# A minibinder against a WXG100 family protein

The starting design was a 64-residue minibinder modelled against a WXG100 family type VII secretion target from Streptosporangiaceae, whose sequence here may represent a single domain. All structures and outcomes below were predicted by computation, and none was checked by experiment.

Target sequence: MPDQLSEWQADMRVIAEAADGIERTLQAVDATCDSSIWAGPAGDRFRDEWAQQRAAIRAALNDVRAQTQEITARVKREEEQRPMGNPSGPRASAY

Starting design: SLRRSPAARKLIRVIIWLVRNAGAFMPPADRDANRELLEDARESEEDEDVLEGIEEALEILAAL

Structure prediction before any mutation:
Amino acid sequence: MPDQLSEWQADMRVIAEAADGIERTLQAVDATCDSSIWAGPAGDRFRDEWAQQRAAIRAALNDVRAQTQEITARVKREEEQRPMGNPSGPRASAY
Amino acid sequence: SLRRSPAARKLIRVIIWLVRNAGAFMPPADRDANRELLEDARESEEDEDVLEGIEEALEILAAL
Repeated sequence: MPDQLSEWQADMRVIAEAADGIERTLQAVDATCDSSIWAGPAGDRFRDEWAQQRAAIRAALNDVRAQTQEITARVKREEEQRPMGNPSGPRASAY
Repeated sequence: SLRRSPAARKLIRVIIWLVRNAGAFMPPADRDANRELLEDARESEEDEDVLEGIEEALEILAAL
């Protein structure tokens, strides 16, 4: 019977794979618009705007990582404290 | 399907933005994976603005 931690660990793998995919897209944009390929003022403007968006995306991914660590710690505490038969699941604030 | 955790919700919003703004740069395998995540999120999402973003993102992915 899967437990709460095992279910959350499966969800974390999906989240981690999605985050890795996002990083691959960021790298693809960087490579395509590099100044060795796209020089000039329009390219410079794009790269400046892209750098701001890239930073915001990475900040969001860091926030996702912090949230998953918090949920993992809570799930582990609940597994360590749970007697037989208690309901399991993350708390509503973890939604 | 992806859980409704705050982490998953934030990830979905990032994916929507990325498809809208950089979808053509997304590697094909990642496009397929993100489409599945968006489809799963659509089944449980109740926010009409997020649902519109999901539908727009899915339309963009389908056109690539």

The binder laid its first helix along a largely nonpolar, helical face of the target. From this helix, Leu11 rested on target Ile15 and Ala18, while Val14, Ile15 and Leu18 gathered around target Ile22, and Trp17 covered target Trp50, Gln53 and Ile57. Binder loops added Leu2 and Phe25 at either end. Salt bridges joined binder Lys10 to target Asp63 and binder Asp30 to target Arg24. Each set of mutations was made on the best binder so far, the working design, and was carried forward only if it improved on it.

1. The mutation p.Ile15Phe put an aromatic ring in the binder's first helix, where isoleucine had rested on target Ile22. The predicted result for binding was a large loss. The binder could no longer be placed reliably on the target, so there were no new contacts to examine. The rigid ring may have been too bulky for the space beside target Ile22.

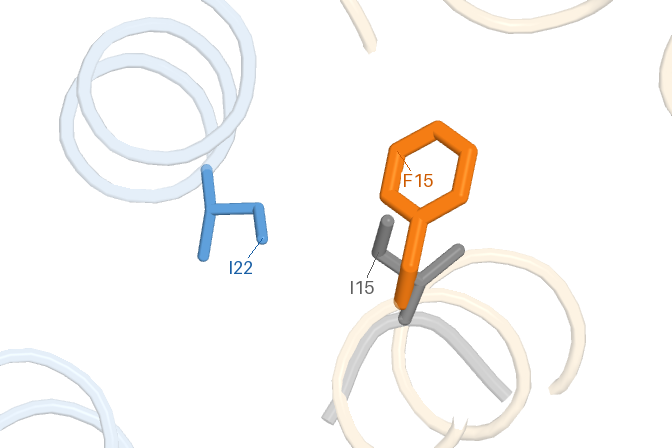
The site of p.Ile15Phe, with the old side chain in gray, the new one in orange and target Ile22 in blue. In every panel, a dashed line is a polar contact in that particular model; the text goes by what most predictions agree on, which may be fewer bonds.

2. The pair p.Leu11Ala/p.Asp30Ser shortened both the leucine lying on target Ile15 and Ala18 and the second-helix aspartate that met target Gly21 and Arg24. The computed outcome for engagement of the target was a severe decline, and no dependable bound arrangement emerged. Lost nonpolar packing, the lost salt bridge or both could have been responsible.

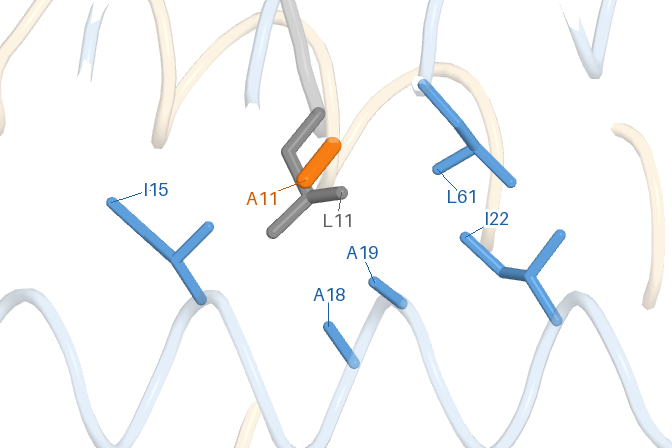
The p.Leu11Ala mutation among target Ile15, Ala18, Ala19, Ile22 and Leu61.

3. In the loop after the first helix, p.Phe25Asn exchanged a ring lying on target Val29 and Thr32 for a small amide. With it in place, the binder was predicted to outperform the starting design, and it became the working design. Asn25 kept only the contact with target Val29, but binder Leu2 now reached target Trp8 and Met12, and binder Leu11 reached target Ala19. Removing the ring may have let the far end of the binder settle differently.

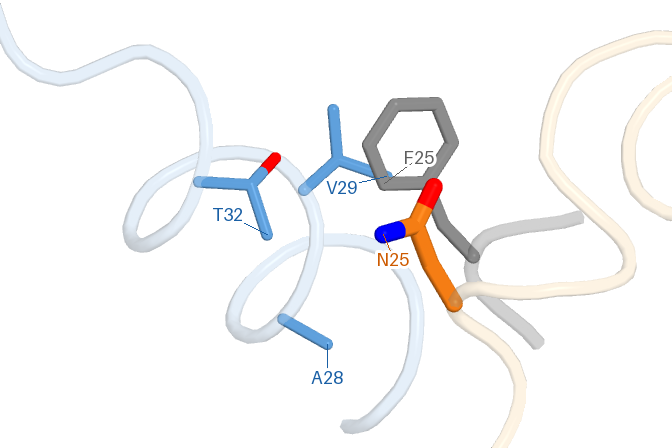
The p.Phe25Asn mutation beside target Ala28, Val29 and Thr32.

4. The design p.Ala7Gly/p.Leu11Met altered two first-helix residues. Ala7 had touched target Val64 and Gln67, and Leu11 had sat among target Ile15, Ala19 and Val64. The binding prediction was a loss. Gly7 retained only a backbone hydrogen bond to target Gln67, while Met11 spread over target Ala18, Ala19, Ile22, Leu61 and Val64. Glycine tends to loosen helices and methionine is more flexible than leucine, so either could have carried the cost.

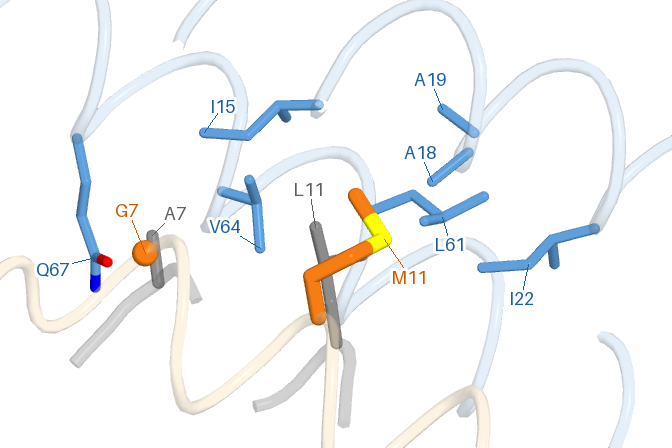
The p.Ala7Gly/p.Leu11Met mutations with target Ile15, Ala18, Ala19, Ile22, Leu61, Val64 and Gln67.

5. Midway along the first helix, p.Val14Ala trimmed a side chain that spanned target Ile22 and Ile57. The modelled effect on engagement was a large loss. Ala14 reached only target Ile57, and new contacts elsewhere, including a hydrogen bond from binder Asn25 to target Thr32, did not compensate. The missing methyl groups probably left a gap at the centre of the interface.

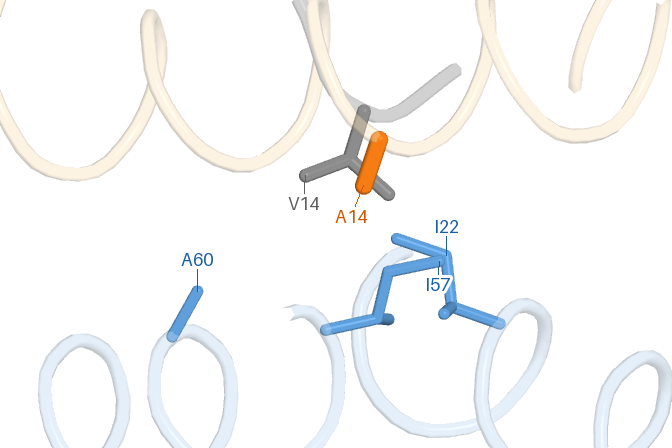
The p.Val14Ala mutation facing target Ile22, Ile57 and Ala60.

6. The loop mutation p.Met26Phe replaced a methionine that only grazed target Thr25. The resulting binder was expected to fall far short of the working design. Its position on the target was too uncertain to interpret, so the contacts offered no explanation for why the ring fared poorly in this sequence.

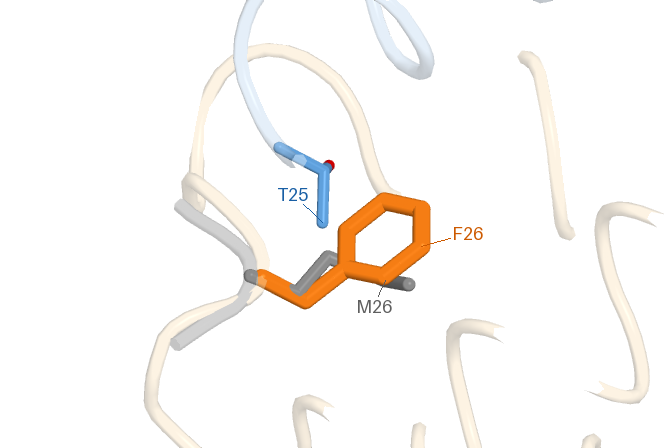
The p.Met26Phe mutation near target Thr25.

7. With p.Leu11Phe, an aromatic ring took the place of the first-helix leucine among target Ile15, Ala19 and Val64. Predicted binding fell sharply. Phe11 kept those partners and added target Ala18, Ile22 and Leu61, but binder Leu2, Lys10 and Ile15 lost their contacts with target Met12, Ala60 and Ile22, respectively. The ring seemed to make room for itself at its neighbours' expense, so touching more of the target did not amount to a better fit.

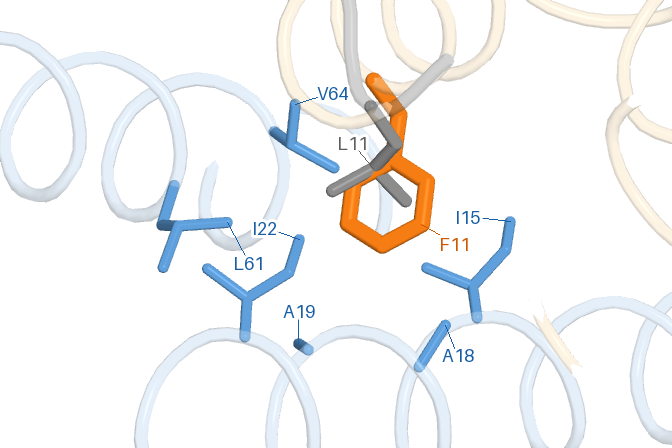
The p.Leu11Phe mutation among target Ile15, Ala18, Ala19, Ile22, Leu61 and Val64.

8. The mutation p.Met26Ser put a small hydroxyl side chain where the loop methionine had brushed target Thr25. The computed outcome for engagement was a large loss. Ser26 formed a hydrogen bond to that threonine, while binder Leu11 traded target Ala19 and Val64 for Ala18. A hydrogen bond competing with water may have been worth little, though the contacts did not account for so large a decline.

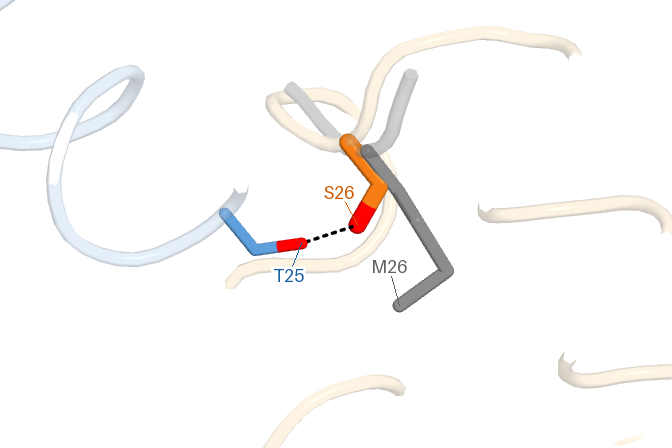
The p.Met26Ser mutation near target Thr25.

9. Made alone, p.Leu11Ala cut back the side chain that lay against target Ile15, Ala19 and Val64. This binder was predicted to underperform the working design by a wide margin, and it had no reliable placement on the target. Shortening the leucine was therefore damaging even with binder Asp30 intact, presumably because a methyl group could not fill the nonpolar hollow.

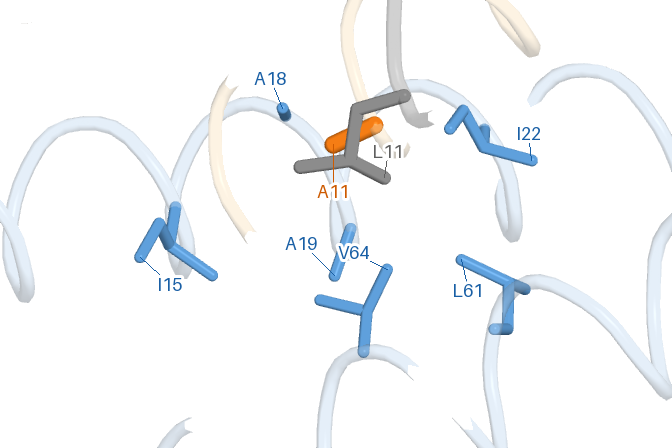
The p.Leu11Ala mutation with target Ile15, Ala18, Ala19, Ile22, Leu61 and Val64.

10. Further along the first helix, p.Leu18Gln introduced an amide where leucine had met target Ile22, Thr25 and Ile57. The forecast for binding was a loss. Gln18 stayed against target Ile22 and Thr25 and hydrogen-bonded to the threonine, but no longer reached target Ile57. The new bond probably did not repay the cost of drawing a polar group out of water into mostly nonpolar surroundings.

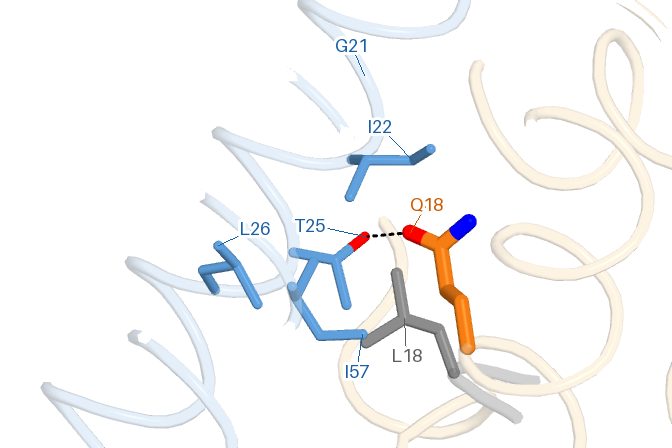
The p.Leu18Gln mutation facing target Gly21, Ile22, Thr25, Leu26 and Ile57.

11. The mutation p.Leu18His set a polar ring in place of the same leucine, which bridged target Ile22, Thr25 and Ile57. Modelled engagement was far poorer. His18 hydrogen-bonded to target Thr25 and the backbone of target Gly21, but the binder shifted. Its Lys10 and Leu11 lost packing, and its Asp30 came near the like charge of target Glu17. As with glutamine, hydrogen bonding appeared a poor substitute for the nonpolar fit of leucine.

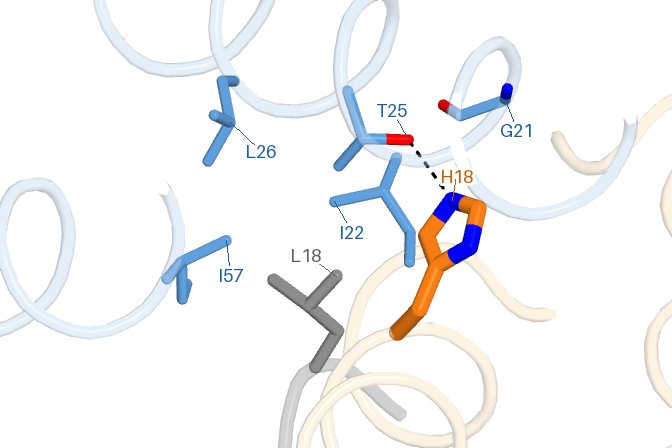
The p.Leu18His mutation facing target Gly21, Ile22, Thr25, Leu26 and Ile57.

12. At the start of the first helix, p.Pro6Asn replaced a proline in glancing contact with target Gln67. With this mutation, the binder was predicted to roughly match the working design, which was retained. Asn6 touched the same glutamine just as lightly, suggesting that this peripheral side chain contributed little.

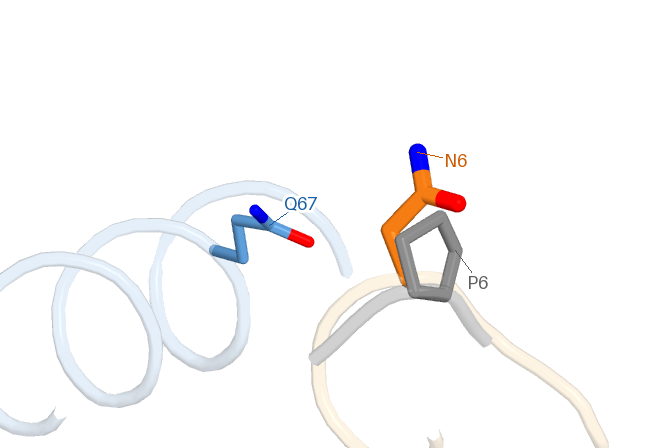
The p.Pro6Asn mutation beside target Gln67.

13. The mutation p.Ala7Thr enlarged an alanine that lay against target Val64 and Gln67 and hydrogen-bonded to the latter through its backbone. Predicted binding was essentially unchanged, and the mutation was not kept. Thr7 also touched target Val64 and hydrogen-bonded to target Gln67, so it apparently did much the same job.

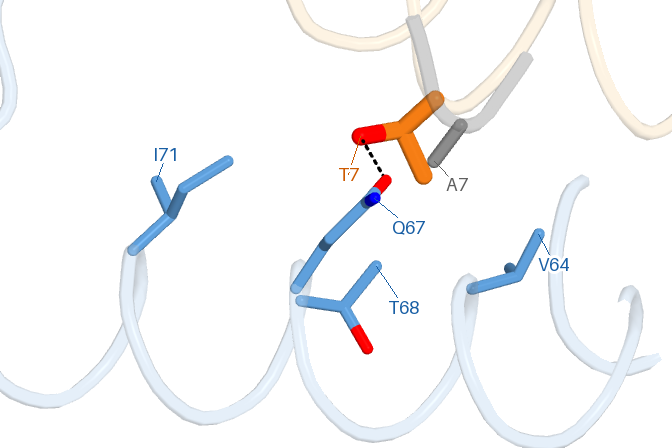
The p.Ala7Thr mutation with target Val64, Gln67, Thr68 and Ile71.

14. In the binder's N-terminal loop, p.Leu2Gln replaced a leucine nestled among target Trp8, Asp11, Met12, Ile15 and Ile71. The computed outcome for engagement was a loss. Gln2 merely skimmed target Asp11. The amide probably favored water over this mostly hydrophobic patch, leaving the end of the binder less well anchored.

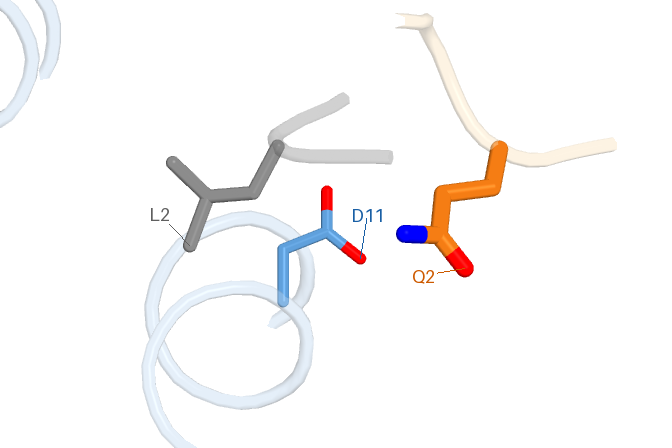
The p.Leu2Gln mutation near target Asp11, with the old binder laid onto the new pose.

15. The mutation p.Trp17Tyr reduced the size of the first-helix aromatic residue covering target Trp50, Gln53 and Ile57. The resulting binder was expected to outperform the working design and took its place. Tyr17 kept only target Ile57, while binder Leu2 and Leu11 returned to target Val14 and Ala18, respectively. Those same shifts had accompanied p.Leu18Gln and p.Pro6Asn, so the contacts did not readily explain the gain. Tryptophan may simply have been bulkier than the site favored.

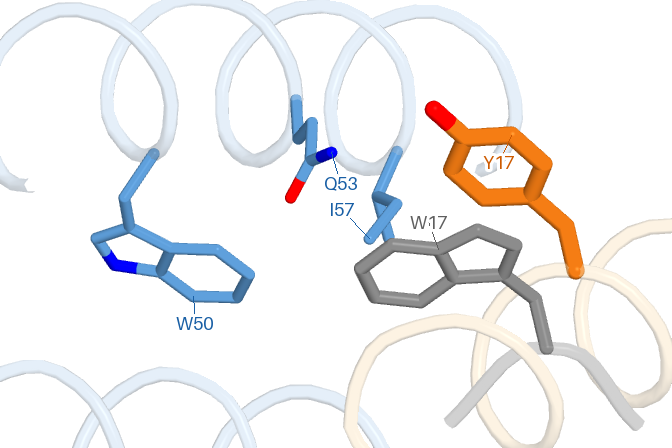
The p.Trp17Tyr mutation facing target Trp50, Gln53 and Ile57.

16. The design p.Tyr17Arg/p.Met26Phe changed both the tyrosine resting on target Ile57 and the loop methionine that grazed target Thr25. The binding prediction was a gain, and both mutations entered the working design. Arg17 stayed on target Ile57 and hydrogen-bonded to target Gln53, while Phe26 settled against target Thr25. Binder Val14 gained target Ile22 and Leu61, and binder Leu18 gained target Ile57, although binder Asp30 lost its salt bridge. Closer central packing may have outweighed that loss. Neither mutation could be credited alone, and the earlier result with p.Met26Phe suggested that its effect depended on binder residue 17.

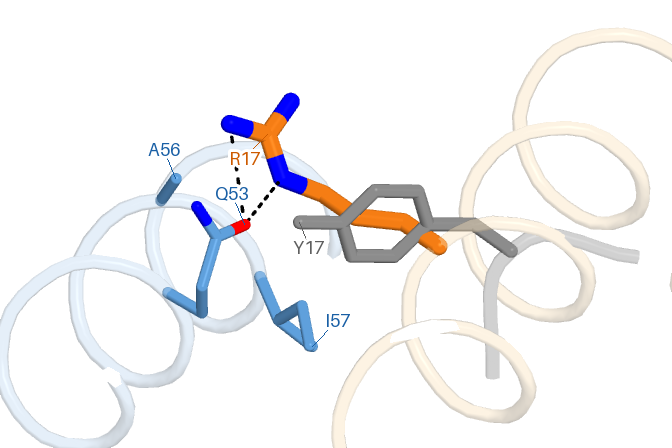
The p.Tyr17Arg mutation beside target Gln53, Ala56 and Ile57.

17. The mutation p.Leu11Ile moved the branch point of the side chain then resting on target Ile15 and Ala18. The modelled outcome for engagement was a loss. Ile11 touched target Ile15, Ala19 and Val64, but binder Arg3 lost its packing against target Glu7 and Trp8, along with its salt bridge to that glutamate. Taken with the alanine, methionine and phenylalanine designs, this suggested a site sensitive to shape as well as size.

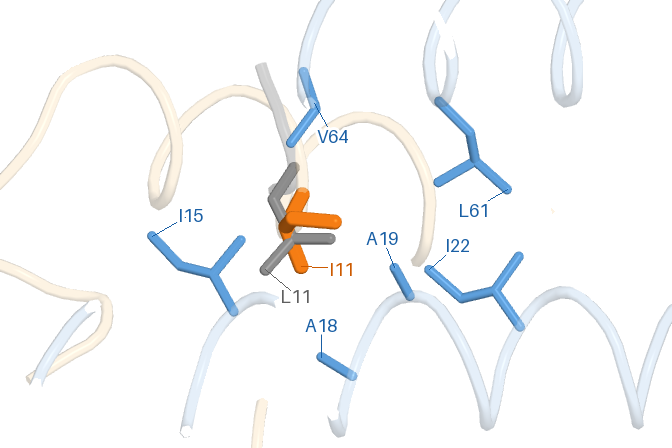
The p.Leu11Ile mutation among target Ile15, Ala18, Ala19, Ile22, Leu61 and Val64.

The best binder overall was design 16, which differed from the start by p.Trp17Arg/p.Phe25Asn/p.Met26Phe. It was predicted to engage the target far better than the starting design, and its interface was modelled with confidence.

Final design: SLRRSPAARKLIRVIIRLVRNAGANFPPADRDANRELLEDARESEEDEDVLEGIEEALEILAAL

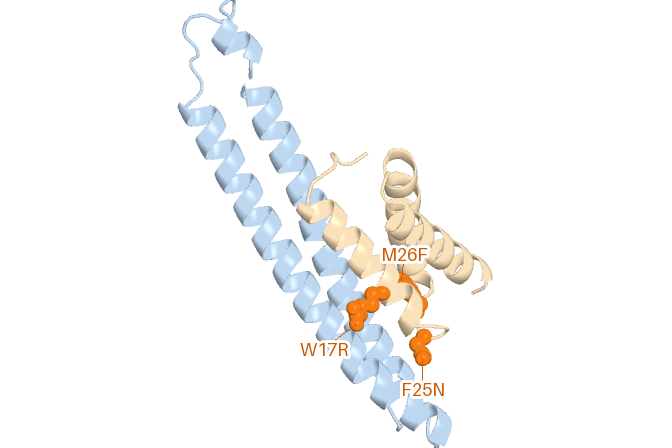
The whole final complex, with the target in pale blue, the binder in pale orange and the side chains that differ from the start as orange spheres.

The predictions favored a binder helix that presented medium-sized aliphatic side chains to the strip formed by target Ile15, Ala18, Ile22, Ile57 and Leu61. Binder Leu11, Val14, Ile15 and Leu18 carried this interface, and every design that altered one of them fared worse. Near the N-terminus, binder position 2 did better with leucine than with glutamine, while positions 6 and 7 tolerated asparagine and threonine, respectively. In the final model, binder Arg3 also paired with target Glu7 and Asp11.

The predicted gains came from around that core. Binder position 25 favored asparagine over phenylalanine, and position 17 favored tyrosine over tryptophan, with Arg17 and Phe26 together doing better still. The changes to avoid in the binder, by these predictions, were shrinking position 11 or 14, placing a ring at 11 or 15, rebranching Leu11, replacing Met26 alone with serine or phenylalanine alongside Trp17, and trading the nonpolar packing of Leu18 for hydrogen bonds.